Side-chain chemistry at the interface of a nanobody and a ferredoxin-type domain

A surface that mixes aromatic and aliphatic side chains with carboxylates poses two problems for a binder. Nonpolar groups must be covered closely enough to exclude water, while charged groups that give up water need polar partners in exchange. Such a surface occurs on the target considered here, a 2Fe-2S ferredoxin-type domain-containing protein from Hyphomicrobiales. Nothing has been assayed, and every structure and effect on binding is a model's prediction.

Target sequence: MSSKAVVTPRAPDGASFEIYLAWSDCTLNVEANQTALQVLLEAGVAISPGCFTGGCGECATAYVEGDMIHKDSCLNAADRQRLFCPCVSRARTSIVIAE

Starting nanobody sequence: QVQLQESGGGLVQAGGSLRLSCTASGRTDIIRSMGWFRQAPGKEREFVATVLLRFGLTDYADSVKGRFTISRDNAKNTVYLQMNSLKPEDTAVYYCAASDRNRKLRYGEAAYWGQGTQVTVSS

Here is the predicted structure of the unmutated complex.
């Protein structure tokens, strides 16, 4: 569906975006009213949910590719290159996770 | 449509190292993952390592983690298996494998296979 067809232009902040699970070869949709954490947990990805506010870092999850909109208050700039908090953060493009 | 050619096998003492290479030719644009399997005499072929070519993500059998490293050179359509701290139980024919899907290679899911290269580890 999404991995070969089109390089999607960057979505506005808060819009829906896709998560590609690279090992599963599976694409998930994160709608505007959902968090990435909710969608990943429903898909069976093992993530510690934490405080749900982006402050504790328990949900920090690695991503391989994507233009991330970081809304956490716990990650430093270097960590944000490779990690995001799916409880609060979103993406302008589809993102790739090693799952 | 896709041909895989292994090289680098041979005889090595226990504790030694060896690097295998596998070069793909033909319709290489369709290959999404490559990896290695091995088969010892009297045993079933077993998974060793996989790499997703686009993302560089790797996976290993538990028996080789920490000792073997798979890597890729997409410009040369080649993957490598660096084998360190070799043990006699690593003795096997090593087969390169490839798939047209982004997946961990599993026996029976690879679409393309090489002819194999013998690795022998003496004590």
């Amino acid at each position: 569906m999404s991995s070969k067809a089109v390089v999607t232009p960057r979505a506005p902040d808060g819009a829906s975006f896709e998560i590609y699970l690279a090992w599963s070869d599976c694409t998930l949709n994160v709608e505007a009213n959902q968090t990435a954490l909710q969608v990943l947990l429903e898909a069976g990805v093992a993530i510690s949910p934490g405080c749900f506010t982006g402050g504790c870092g328990e949900c920090a999850t690695a991503y391989v590719e994507g233009d991330m909109i970081h809304k956490d208050s716990c990650l430093n700039a270097a960590d944000r290159q490779r990690l995001f908090c799916p409880c609060v953060s979103r993406a302008r493009t589809s993102i790739v996770i090693a799952e | 449509q896709v041909q895989l050619q292994e090289s680098g096998g041979g005889l090595v003492q226990a504790g030694g190292s060896l690097r295998l290479s596998c070069t793909a030719s033909g319709r290489t644009d369709i290959i999404r993952s490559m990896g290695w399997f091995r088969q010892a005499p009297g045993k079933e072929r077993e998974f060793v390592a996989t790499v997703l070519l686009r993302f560089g993500l790797t996976d290993y059998a538990d028996s080789v983690k920490g000792r073997f490293t798979i890597s890729r050179d997409n410009a040369k359509n080649t993957v490598y298996l660096q084998m360190n701290s070799l043990k006699p139980e690593d003795t096997a024919v090593y087969y390169c494998a490839a798939s047209d899907r982004n997946r961990k290679l599993r026996y029976g899911e690879a679409a393309y296979w090489g002819q194999g290269t013998q690795v022998t580890v003496s004590s």

Residues are numbered sequentially along each chain, not by an antibody scheme. The target's site comprises Tyr20, Asp25 and Val96 in strands, and Ala22, Trp23, Val64, Glu65 and Ala98 in loops. The nanobody approaches it with two of its binding loops, CDR2 and CDR3. Each design is made from, and compared with, the best so far, called the working design.

With R54H introduced in CDR2, the predicted affinity of the binder for the target falls. Arg54 forms a salt bridge with the target's Glu65, whereas histidine finds no lasting contact. Shorter and mostly uncharged at neutral pH, it probably lacks both the reach and the charge for this carboxylate.

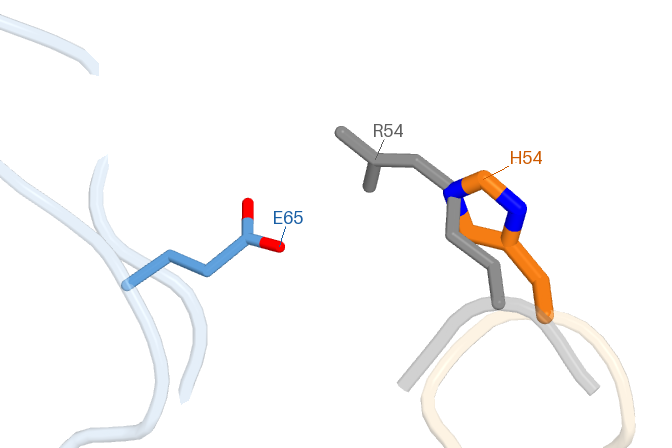
R54H beside the target's Glu65, with the old side chain in gray, the new one in orange and target residues in blue. Throughout, dashed lines are the polar contacts of just the one model drawn; the description keeps to bonds found in a majority of the models.

In terms of predicted binding, F55S makes the binder far inferior to the working design. Phe55, in CDR2, lies against the target's Tyr20, Ala22, Val64, Glu65 and Val96, and with serine the binder cannot be placed reliably. A small hydroxyl side chain would leave this largely nonpolar patch uncovered.

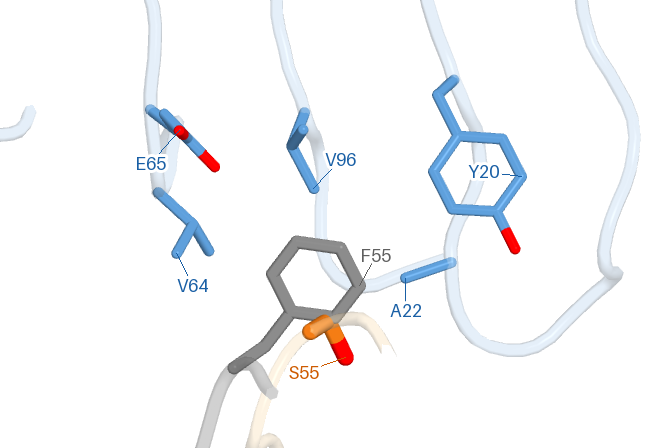
F55S with the target's Tyr20, Ala22, Val64, Glu65 and Val96.

According to the prediction, the K104W variant binds worse than the working design. Lys104, in CDR3, rests against the target's Trp23. Tryptophan might offer ring stacking, but its rigid bulk may fit less easily than a flexible lysine. The modelled arrangement is too uncertain to settle the cause.

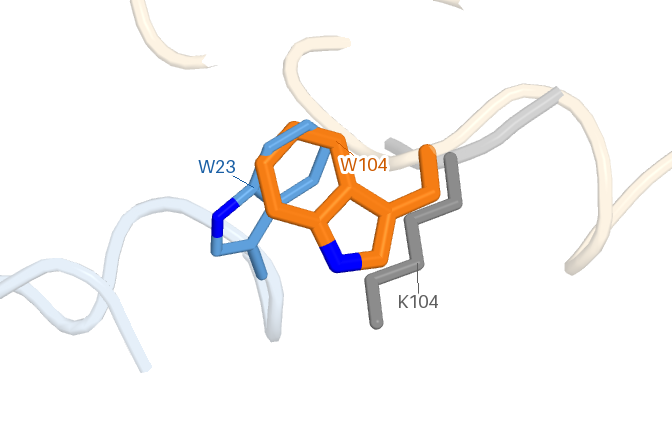
K104W near the target's Trp23, with the variant laid onto the earlier design's pose.

The binder bearing T50W, L52V and K104V is predicted to perform much like the working design. All three original residues touch the target's Trp23. Afterwards Trp50 only grazes it, Val52 keeps it but loses the target's Ala22, and Val104 has no steady partner. The binder's Leu57 also leaves Val64. Possibly in compensation, its Asn102 gains a hydrogen bond to the Ala22 backbone and its Arg103 settles against Trp23. These replacements are not kept.

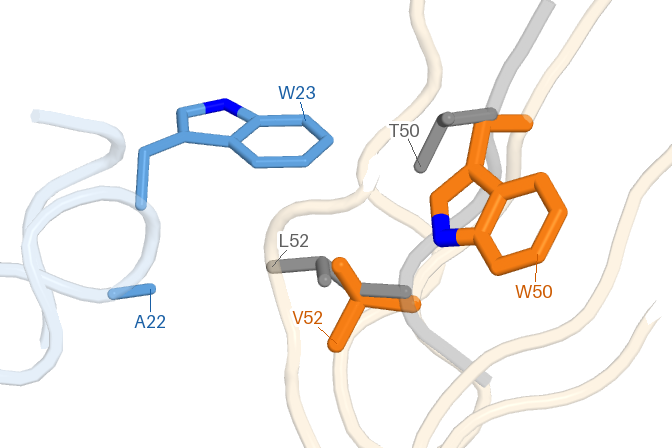
L52V and T50W with the target's Ala22 and Trp23.

Should the binder carry D59Y, its affinity is expected to rise. Both residues at this CDR2 position contact the target's Trp23, but an aromatic ring plausibly suits the indole better than a carboxylate, which is costly to strip of water. Elsewhere in the binder, Arg32 gains a salt bridge with the target's Asp25, Asn102 bonds to the Ala22 backbone, and Arg103 meets Trp23 as Lys104 leaves it. The benefit may therefore be partly indirect. This becomes the working design.

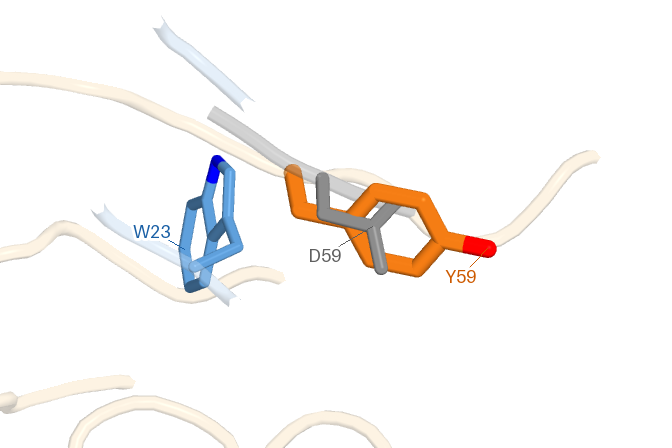
D59Y beside the target's Trp23.

Engineered together into CDR2 of the working design, T50W, F55I and T58I greatly loosen predicted binding. Beforehand, Thr50 lies against the target's Trp23, Thr58 brushes it, and Phe55 covers Tyr20, Ala22, Glu65 and Val96. No dependable arrangement emerges for the variant. Exchanging a flat ring for branched isoleucine is a plausible cause, although it cannot be separated from the other replacements.

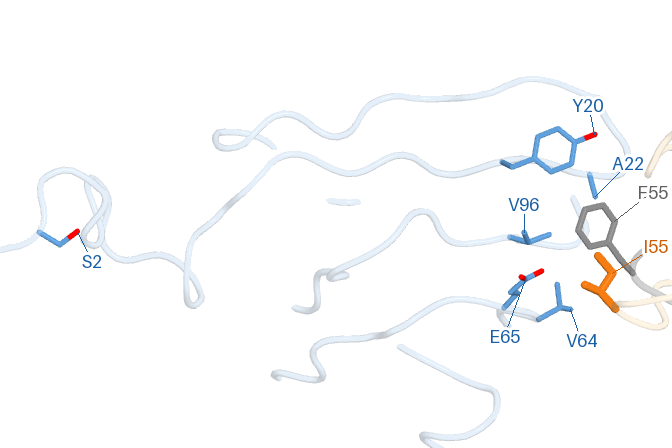
F55I with the target's Ser2, Tyr20, Ala22, Val64, Glu65 and Val96.

With Y59L introduced, the computed affinity falls. Leucine still contacts the target's Trp23, as tyrosine does, so the contacts alone do not explain the decline. In this setting the broader aromatic face may fit the indole better, and Tyr59 stays.

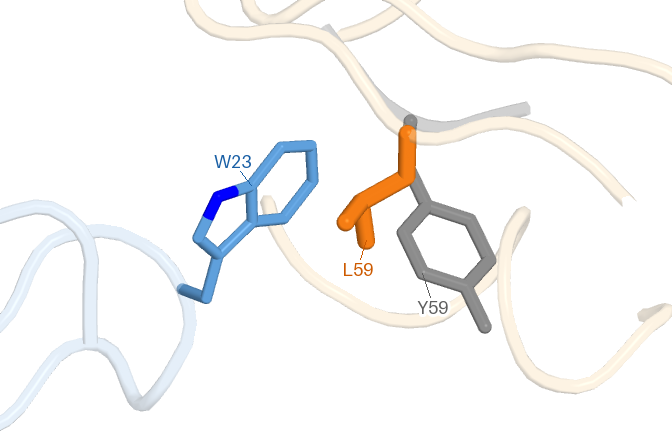
Y59L beside the target's Trp23.

As modelled, L52W, F55M and R103S make the binder far inferior to the working design. Leu52 ordinarily touches the target's Ala22 and Trp23, Phe55 covers the patch around Tyr20, and Arg103 both leans on Trp23 and hydrogen-bonds to its backbone. The variant has no trustworthy placement. Crowding at 52, loss of the ring at 55 and loss of reach at 103 could each contribute.

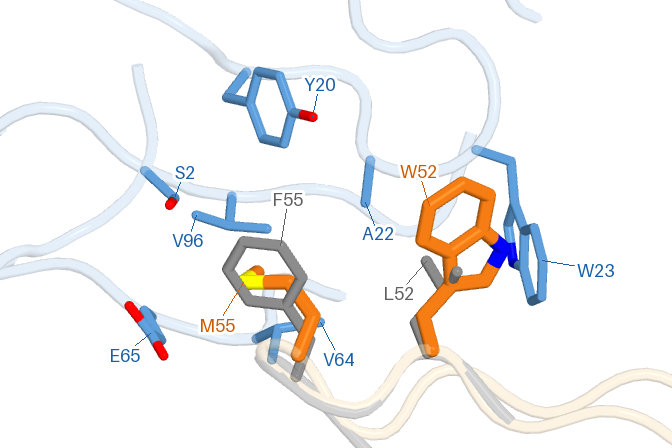
F55M and L52W with the target's Ser2, Tyr20, Ala22, Trp23, Val64, Glu65 and Val96, the variant laid onto the earlier design's pose.

According to the prediction, the variant with D100N, R103G and K104R in CDR3 binds better than the working design. Positions 100 and 104 have no steady target contact before or after, and Gly103 only skims the target's Trp23, giving up the arginine's hold. The gains lie with their neighbors. The binder's Arg101 takes over from Arg32 in the salt bridge to Asp25, and Arg106 hydrogen-bonds to the Trp23 backbone, while Asn102 loses its bond to Ala22. Glycine's flexibility or the removal of a negative charge may let the loop resettle, but no single replacement can be credited. All three are carried forward in the new working design.

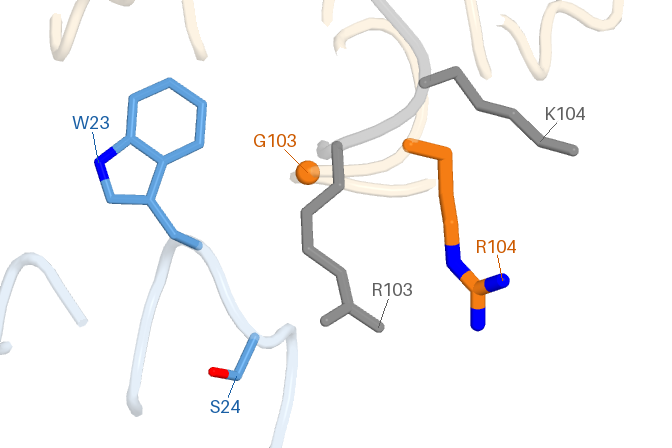
R103G and K104R with the target's Trp23 and Ser24.

The binder bearing G103E is predicted to underperform the working design by a wide margin. Glutamate makes fuller contact with the target's Trp23 than glycine does, yet the binder's Arg101 loses Asp25 and Arg106 loses its backbone hydrogen bond. The earlier pairings of Arg32 with Asp25 and Asn102 with Ala22 return. A side chain here may disfavor the newer loop arrangement, and a negative one may also be unwelcome on a loop facing Asp25.

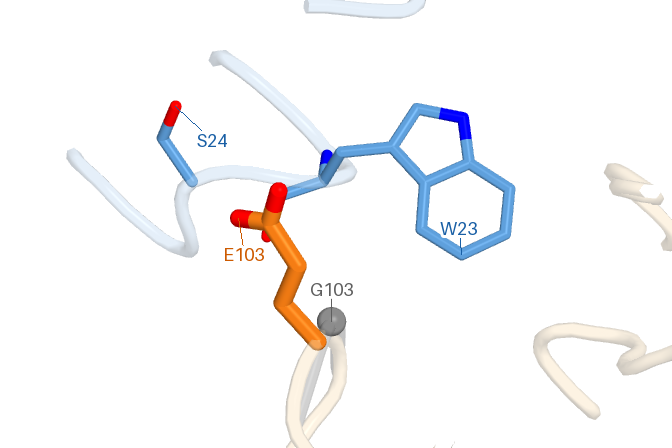
G103E with the target's Trp23 and Ser24.

Should the binder carry R106W in CDR3, its affinity is expected to fall sharply. Arg106 both lies against the target's Trp23 and hydrogen-bonds to its backbone. Tryptophan keeps only the nonpolar contact, and the binder shifts on the target. Arginine's combination of a long stem and a hydrogen-donating tip appears to matter more than an added ring.

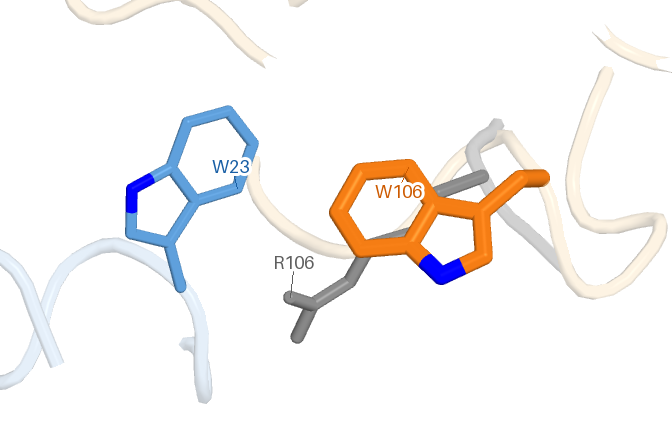
R106W beside the target's Trp23, with the old binder laid onto the new pose.

Engineered into the working design, R101K loosens predicted binding. The positive charge remains, but lysine scarcely reaches the target's Asp25, with which arginine forms a salt bridge. The binder's Arg106 also loses both of its interactions with Trp23, and Arg104 moves against that residue. The longer reach and forked tip of Arg101 may thus secure the carboxylate and help position the loop.

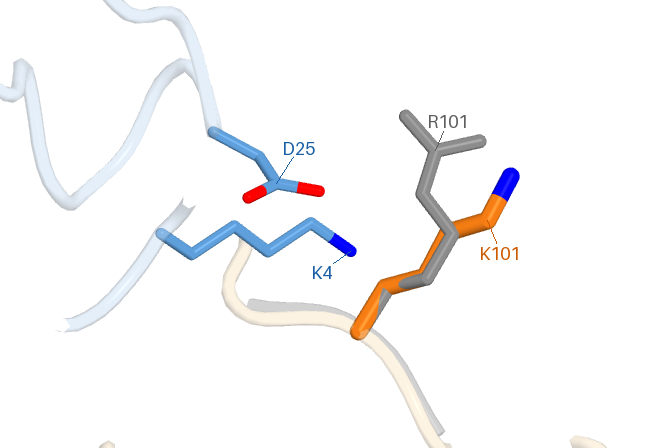
R101K with the target's Lys4 and Asp25, the old binder laid onto the new pose.

With F55N, Y59E and N102R introduced, the computed affinity falls steeply. The original residues respectively cover the target's nonpolar patch, rest on Trp23 and hydrogen-bond to Tyr20. The variant's position on the target is unresolved. Polar groups replace two aromatic rings while the partner of Tyr20 grows much longer, and the loss cannot be apportioned among them.

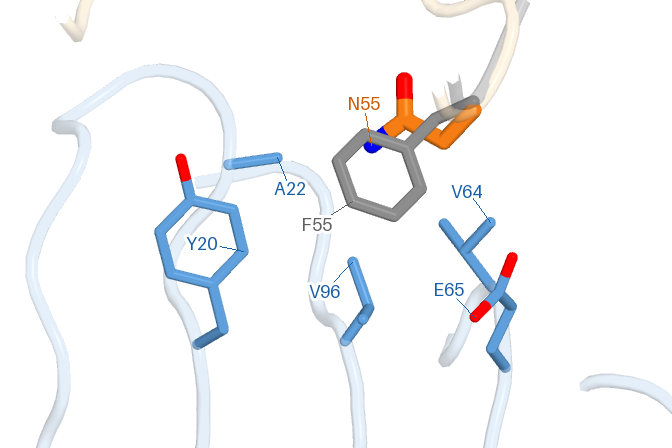
F55N with the target's Tyr20, Ala22, Val64, Glu65 and Val96, the variant laid onto the earlier design's pose.

In terms of predicted binding, F55Y leaves the binder on par with the working design. Tyrosine covers the same target residues as phenylalanine: Tyr20, Ala22, Val64, Glu65 and Val96. Set against the serine result, this suggests that the ring does the work and the hydroxyl is merely tolerated. Phe55 is retained.

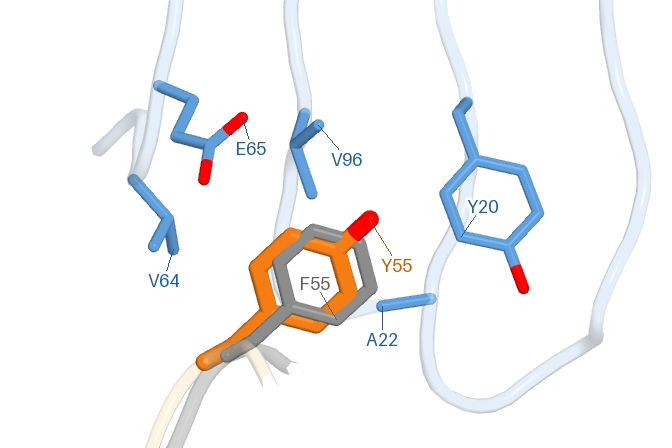
F55Y with the target's Tyr20, Ala22, Val64, Glu65 and Val96.

According to the prediction, the T58I variant binds about as well as the working design. Either side chain makes only glancing contact with the target's Trp23, so extra nonpolar surface probably has little to cover. Thr58 stays. This tolerance suggests that T58I was not the main liability when combined with T50W and F55I, though the background has since changed.

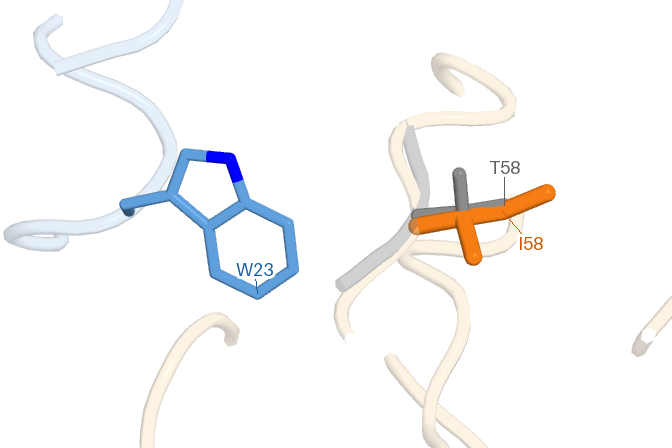
T58I near the target's Trp23.

The binder bearing Y59L, now alongside the altered CDR3, is predicted to perform like the working design. Leucine again preserves the contact with the target's Trp23, but without the earlier penalty. Perhaps the ring matters less once the binder's Arg106 also holds Trp23, although the contacts do not establish this. Tyr59 is kept.

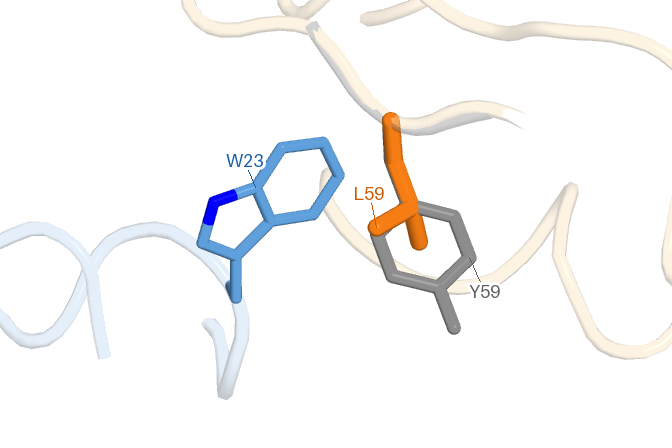
Y59L beside the target's Trp23, with the old binder laid onto the new pose.

Should the binder carry I31V, F55Y and G103R, its affinity is expected to drop greatly. Ile31, in CDR1, has no persistent target contact, Phe55 covers the nonpolar patch, and Gly103 lightly touches the target's Trp23. The variant cannot be positioned with confidence. Since F55Y alone is tolerated and G103E is not, suspicion falls on the loss of glycine, even though arginine occupied this position in earlier working designs. A contribution from I31V cannot be excluded.

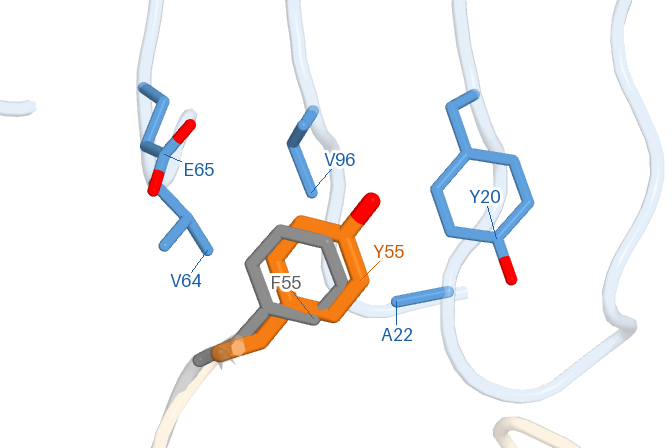
F55Y with the target's Tyr20, Ala22, Val64, Glu65 and Val96, the variant laid onto the earlier design's pose.

Engineered into CDR2 of the working design, L57I greatly loosens predicted binding. Isoleucine touches the same target residues as leucine, namely Trp23, Val64 and Ala98, but the binder's Arg106 loses its hydrogen bond to the Trp23 backbone. Branching closer to the main chain may disturb the fit around the indole, though the contacts do not fully account for so large an effect.

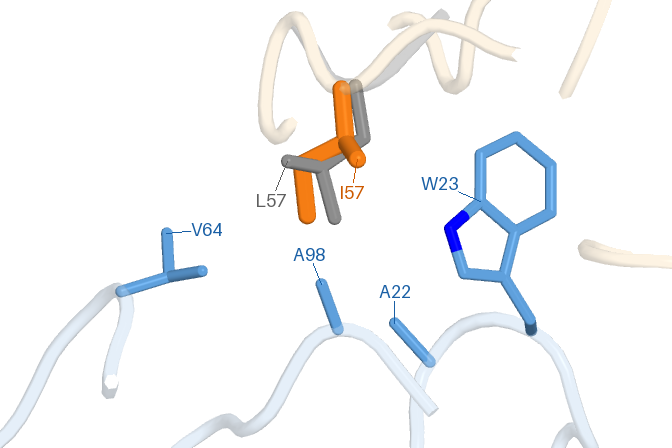
L57I with the target's Ala22, Trp23, Val64 and Ala98.

The best design overall carries D59Y, D100N, R103G and K104R. It is predicted to bind far better than the starting nanobody, and its interface is modelled with confidence.

Final nanobody sequence: QVQLQESGGGLVQAGGSLRLSCTASGRTDIIRSMGWFRQAPGKEREFVATVLLRFGLTYYADSVKGRFTISRDNAKNTVYLQMNSLKPEDTAVYYCAASNRNGRLRYGEAAYWGQGTQVTVSS

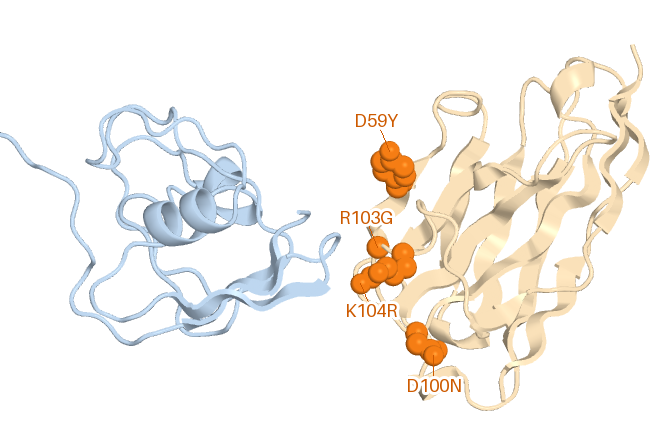
The whole final complex, with the target in pale blue, the binder in pale orange and the side chains that differ from the start as orange spheres.

The predictions favor a binder that surrounds the target's Trp23 and covers the adjoining nonpolar patch with a ring. That ring is phenylalanine or tyrosine at binder position 55, lying across Tyr20, Ala22, Val64, Glu65 and Val96. Around Trp23 sit the binder's Thr50, Leu52, Leu57 and Tyr59. Position 57 prefers leucine even to its isomer, while position 59 does better with tyrosine than aspartate and accepts leucine only with the altered CDR3.

For the polar groups, the predictions favor arginine at binder position 54 for Glu65, at 101 for Asp25 and at 106 for the Trp23 backbone, with Asn102 hydrogen-bonding to Tyr20. Glycine at 103, accompanied by Asn100 and Arg104, appears to let CDR3 make these contacts. They disfavor giving up the ring at 55, shortening the arginines that reach the carboxylates, restoring a side chain at 103, and putting tryptophan at 104 or 106. More contact with Trp23 is not in itself a predicted gain, particularly when it costs a neighboring salt bridge or hydrogen bond.